Mutating an antibody Fv against a glutaredoxin domain

The target is a glutaredoxin domain-containing protein. Its site consists largely of loops, with exposed backbone and a few charged side chains, bordered by helices.

Target sequence: MKKVTIYSTPTCGYCKIAKQFFKDKGIDFTEIDVTTDLAGRQALEQKIGRITGVPVITIDEEAVVGFDQAHIAKMLGI

Starting antibody Fv: VH: QVQLVQSGAEVKKPGASVKVSCKAFGYDILDYFMHWVRQAPGQGLEWVGWIYPYKGNTRYAQKFQGRVTMTRDTSISTAYMELSRLRSDDTAVYYCARLDLWDYYALDSWGQGTMVTVSS VL: DIQMTQSPSSVSASVGDRVTIACQASQYIYILVNWYQQRPGKAPQLLIYAADTLQSGVPSRFSGSGSGTDFTLTINSLQPEDFATYYCQQHLNMTMTFGGGTKLEIK

Every structure and binding outcome here is a computer prediction, not a measurement. Numbering is sequential along each chain rather than by an antibody scheme. Binder residues are marked VH or VL, and unmarked residues are the target's. Each mutant is built on the template, the best design so far, and compared with it.

Would W to L at VH position 102, with M to F at VL position 94, compromise the binder's hold? Yes, the predicted hold is far weaker. In CDR-H3, VH W102 lies against T9 and the loop from I51 to V54, hydrogen bonding to the T52 backbone, whereas leucine reaches only G53. VL F94 keeps D68 but loses G66. Reduced loop coverage may be responsible, though either mutation could contribute.

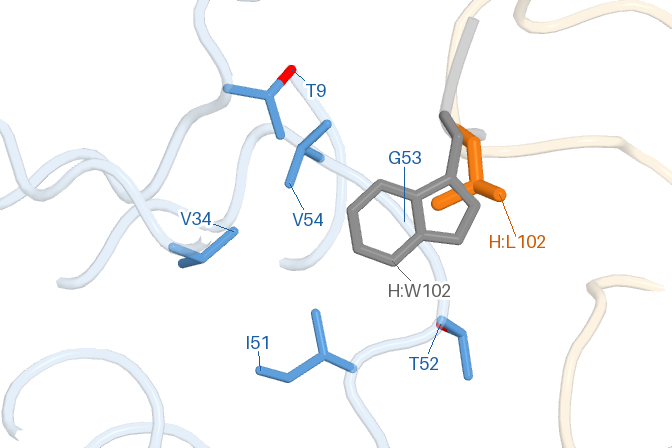
W to L at VH position 102 beside T9 and I51 to V54, with the old side chain gray, the new orange and target residues blue. Each close-up shows one of several predicted models, with close polar atoms joined by dashes; some don't hold up in repeat predictions, and the text doesn't count them.

What is the net effect of D to G at VH position 28 and N to D at VL position 93? A predicted loss in binding. Glycine removes a CDR-H1 salt bridge to R50. VL D93 still meets Q69 and A70, but gives up asparagine's hydrogen bonds to their backbone, probably because aspartate lacks a side-chain donor.

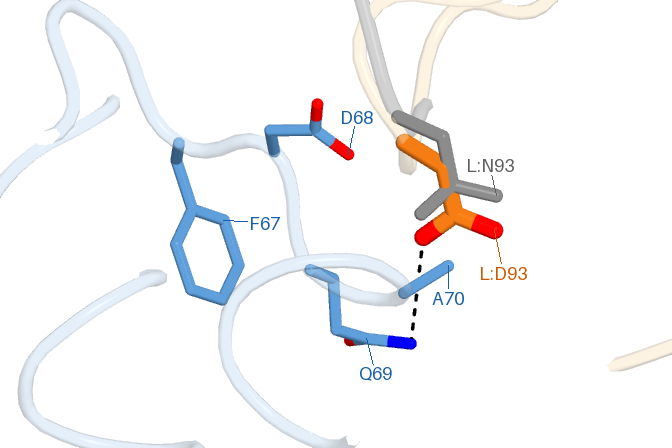
N to D at VL position 93, near Q69 and A70.

Do D to E at VH positions 28 and 31 and Y to G at VH position 105 weaken or strengthen the grip? They weaken the modelled grip. VH E31 keeps its salt bridge to R50, but VH E28 only grazes it. Glycine removes the CDR-H3 tyrosine that rests on Y14 and V54 and bonds to the V54 backbone.

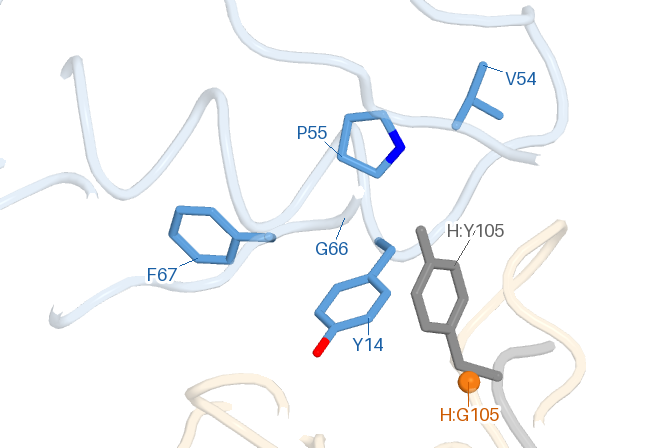
Y to G at VH position 105, near Y14 and V54.

Does combining L to M at VH position 101, H to T at VL position 91 and M to F at VL position 94 improve or spoil binding? It seems to do neither in the prediction, so the template stays. VH M101 adds contact with V65, and VL F94 bonds to D68 through its own backbone. However, VL T91 loses histidine's packing against Y14, so gains and losses may cancel.

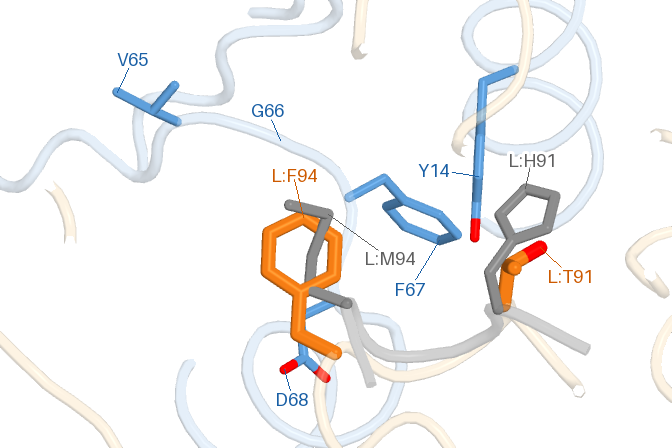
M to F at VL position 94 and H to T at VL position 91, near Y14, G66 and D68.

Would L to I at VH position 30 and W to Y at VH position 102 loosen the hold? Yes, a looser hold is expected. Isoleucine preserves contact with R50, but nearby VH D28 loses its salt bridge. Tyrosine bonds to the backbone of I51 and G53, yet covers less surface than tryptophan, giving up T9 and V54.

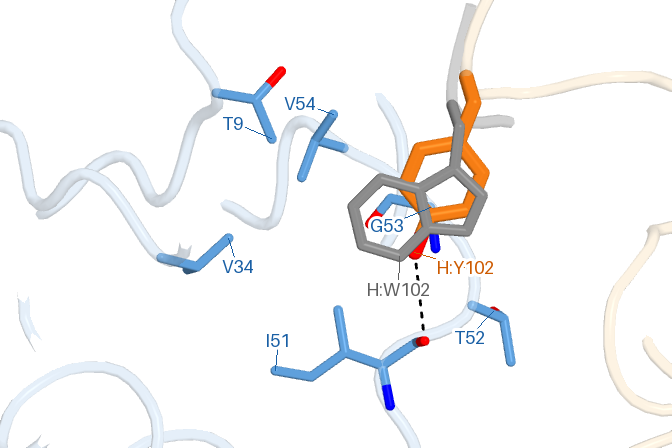
W to Y at VH position 102, beside I51 to V54.

What is the net effect of W to L at VH position 102 alone? A loss in computed binding. Leucine retains only T52 and G53, while VH L101 loses its backbone bond to V54 and VH Y105 its packing there. In this template, the large ring appears to support its neighbours as well as cover the loop.

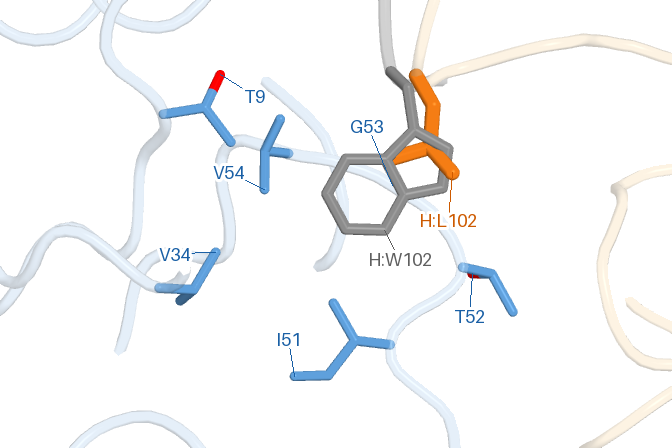
W to L at VH position 102, near T52, G53 and V54.

Does D to T at VH position 31 weaken or strengthen the grip? It weakens the predicted grip. Neutral threonine cannot replace the salt bridge to R50, and VH L30 also slips off that arginine. This single mutation suggests that the negative charge matters here.

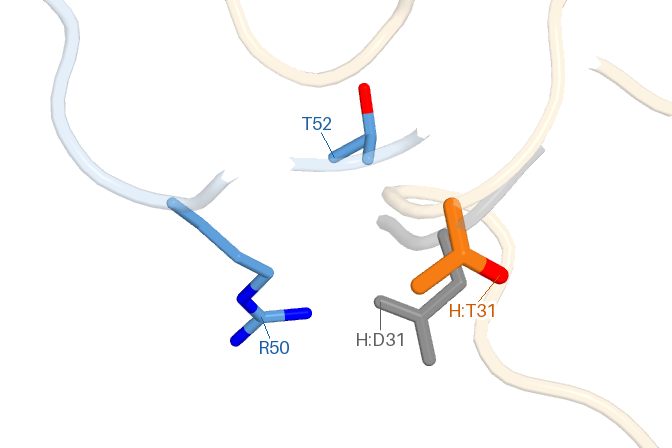
D to T at VH position 31, near R50 and T52.

Do W to F at VH position 102 and H to N at VL position 91 tend to improve or spoil binding? They spoil it, as modelled. Phenylalanine touches T52 and G53 but has no ring NH to bond to the backbone. Asparagine scarcely reaches Y14, which the histidine lies against.

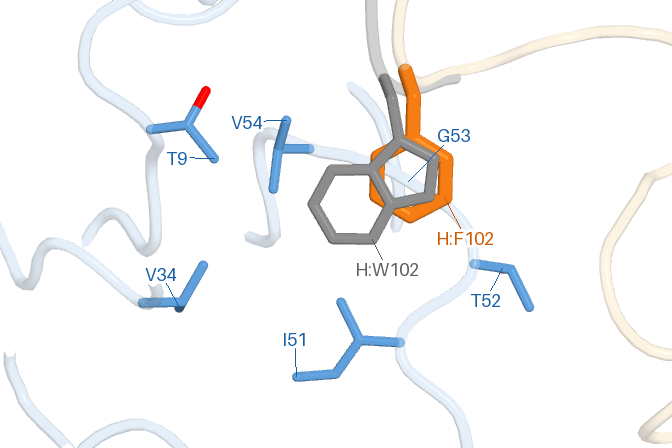
W to F at VH position 102, beside I51 to V54.

Would Y to A at VH position 52, Y to E at VH position 54 and Y to Q at VL position 30 compromise the hold? Yes, the predicted loss is large. The two CDR-H2 tyrosines supply packing and hydrogen bonds along G49, R50 and T52, and their replacements supply almost nothing. VL Q30 keeps I17 but drops the bond to Q69.

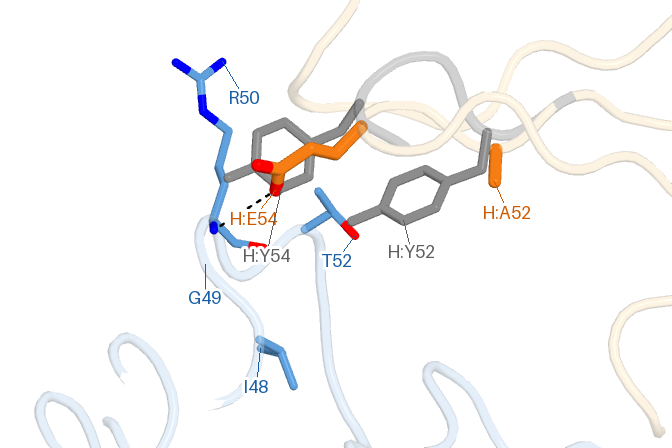
Y to A at VH position 52 and Y to E at VH position 54, near G49, R50 and T52.

What is the net effect of L to N at VH position 101, Y to F at VL position 30 and M to H at VL position 94? A net loss is predicted. VH N101 and VL H94 add hydrogen bonds to the backbone of T52 and V65, respectively. Meanwhile VL F30 lacks the hydroxyl that bonds to Q69, and VH K55 releases I48. The new polar groups may not repay the cost of shedding water.

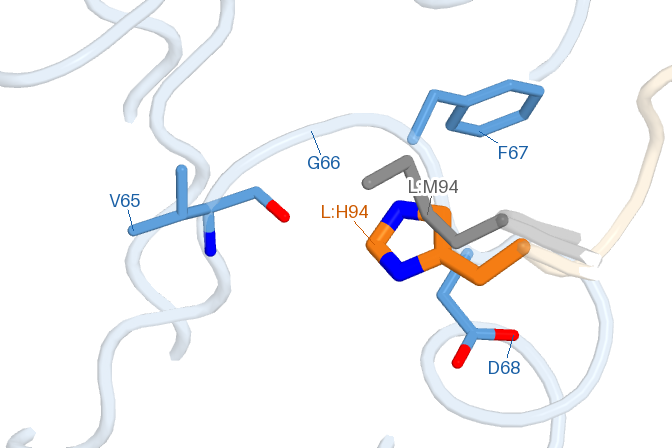
M to H at VL position 94, beside V65 to D68.

Do three VH mutations, L to T at position 30, W to M at position 102 and Y to D at position 105, weaken or strengthen the grip? They greatly weaken the computed grip. The original residues cover Y14 and the stretch from R50 to V54. The mutant cannot be placed reliably on the target, so no new contacts can explain the result.

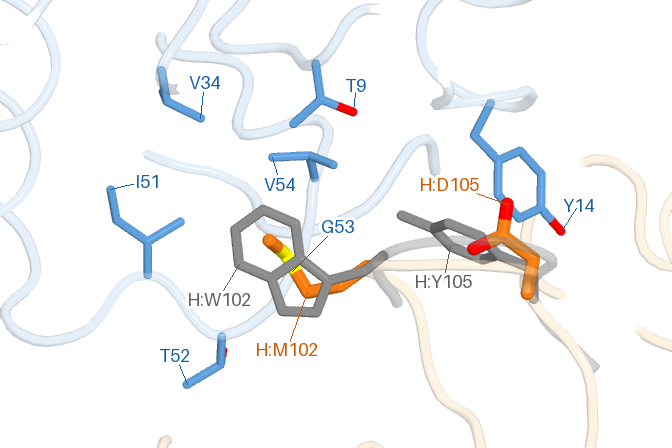
W to M at VH position 102 and Y to D at VH position 105, with Y14 and I51 to V54.

Does L to A at VL position 32 improve or spoil binding? It improves predicted binding, and this mutant becomes the template. In CDR-L1, alanine keeps Y14 but gives up I17, while VL Y30 gains packing against Q20 and F21 and a hydrogen bond to D24. The smaller side chain probably lets that tyrosine settle along the target helix.

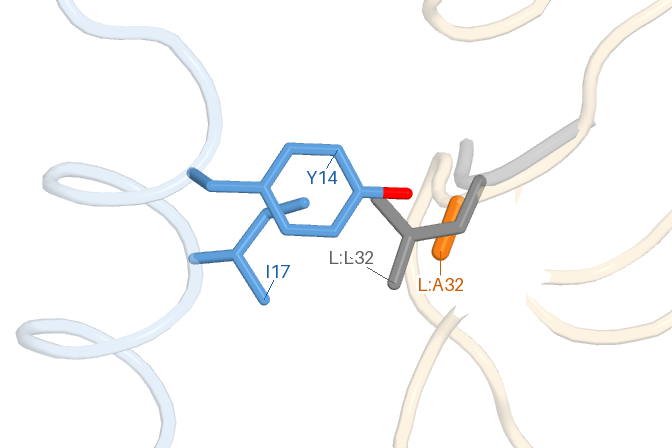
L to A at VL position 32, near Y14 and I17.

Would W to L at VH position 102, H to T at VL position 91 and M to F at VL position 94 compromise the hold? Unlikely; the modelled hold tightens, and all three join the template. VH L102 covers less than tryptophan, and VL T91 only brushes Y14. However, VL F94 adds packing against F67 and a bond from its backbone to D68, while VH Y105 gains a bond to the F67 backbone. Each mutation appears in an earlier mutant that brings no gain, so the benefit seems to depend on the combination, perhaps including VL A32.

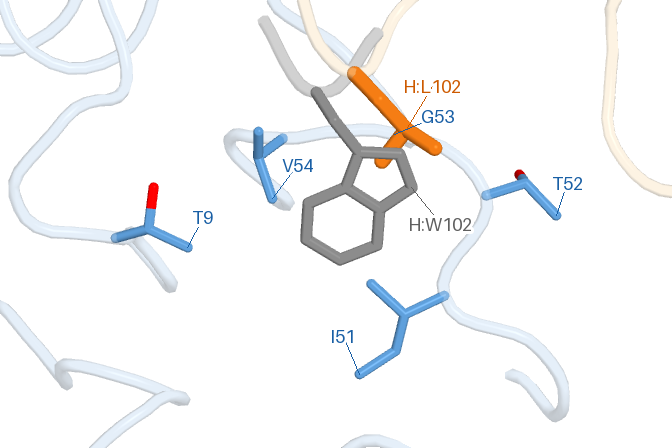
W to L at VH position 102, near T52 and G53.

What is the net effect of K to L at VH position 55, L to W at VH position 102 and F to T at VL position 94? A large predicted loss. Tryptophan recovers its loop contacts, but VH L55 cannot make lysine's bond to the I48 backbone. VL T94 bonds to D68 while abandoning G66 and F67. These losses plausibly outweigh anything tryptophan restores.

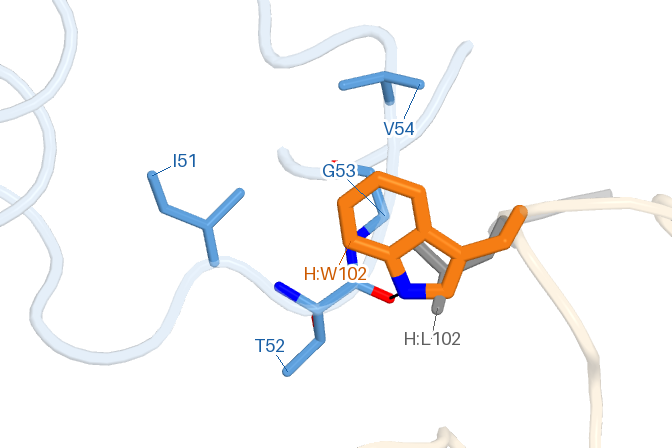
L to W at VH position 102, beside I51 to V54.

Do F to W at VH position 33 and I to N at VL position 31 weaken or strengthen the grip? They are expected to strengthen it, and both enter the template. The larger CDR-H1 ring rests on V65, which phenylalanine hardly reaches. VL position 31 stays at the fringe of I17, and VL Y30 loses its bond to D24. The added nonpolar contact is a plausible cause, though neither mutation is tested alone.

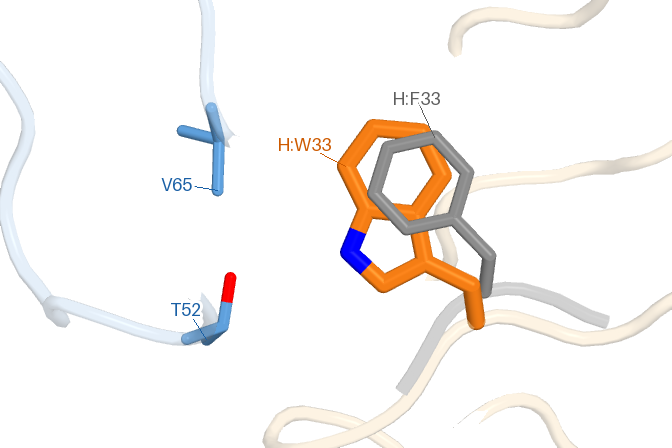
F to W at VH position 33, near T52 and V65.

Do L to W at VH position 102, Q to L at VL position 27 and N to I at VL position 93 improve or spoil binding? They spoil computed binding, so the template stands. Tryptophan broadens its loop contact, this time without the T52 hydrogen bond. VL L27 loses a faint contact with Q69, and VL I93 cannot make asparagine's bond to the A70 backbone.

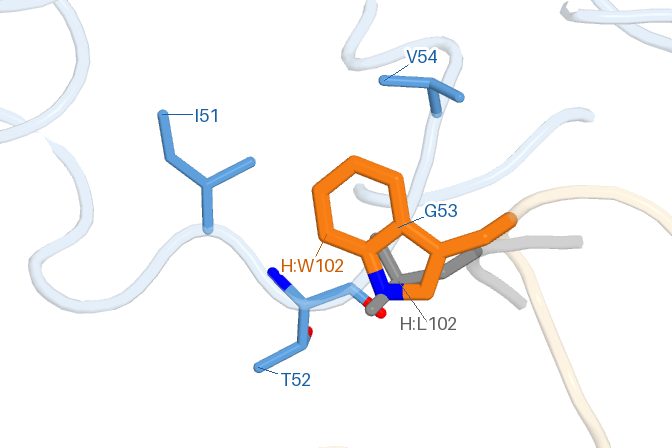
L to W at VH position 102, near I51, T52, G53 and V54.

The best design carries VH W33 and VH L102 together with VL N31, VL A32, VL T91 and VL F94. It is predicted to bind far better than the start, with a confidently modelled interface.

Final sequence: VH: QVQLVQSGAEVKKPGASVKVSCKAFGYDILDYWMHWVRQAPGQGLEWVGWIYPYKGNTRYAQKFQGRVTMTRDTSISTAYMELSRLRSDDTAVYYCARLDLLDYYALDSWGQGTMVTVSS VL: DIQMTQSPSSVSASVGDRVTIACQASQYIYNAVNWYQQRPGKAPQLLIYAADTLQSGVPSRFSGSGSGTDFTLTINSLQPEDFATYYCQQTLNFTMTFGGGTKLEIK

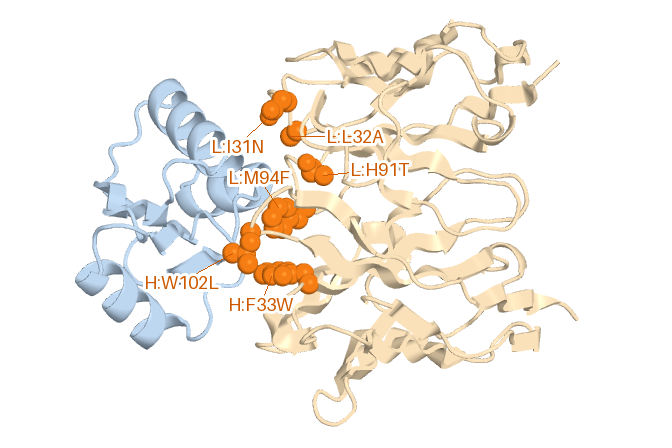
The final complex, with the target pale blue, the binder pale orange and side chains that differ from the start as orange spheres.

Along the stretch from I48 to V54, the predictions favor aspartates at VH positions 28 and 31 to pair with R50, tyrosines at VH positions 52 and 54, and lysine at VH position 55 to reach the backbone. Around V65 to A70, they favor aromatic rings at VH positions 33 and 105 and VL position 94, plus a hydrogen bond donor at VL position 93. Beside Y14 and I17, they favor a small residue at VL position 32, with tyrosine at VL position 30. VH position 102 depends on context: tryptophan is preferred in the starting design, while leucine serves in the final one.

The changes to avoid are those that neutralize the partners of R50, strip away interface tyrosines or remove donors to the target backbone. Only VH positions 31 and 102 and VL position 32 are tested singly, so the other preferences are inferences from combined mutations.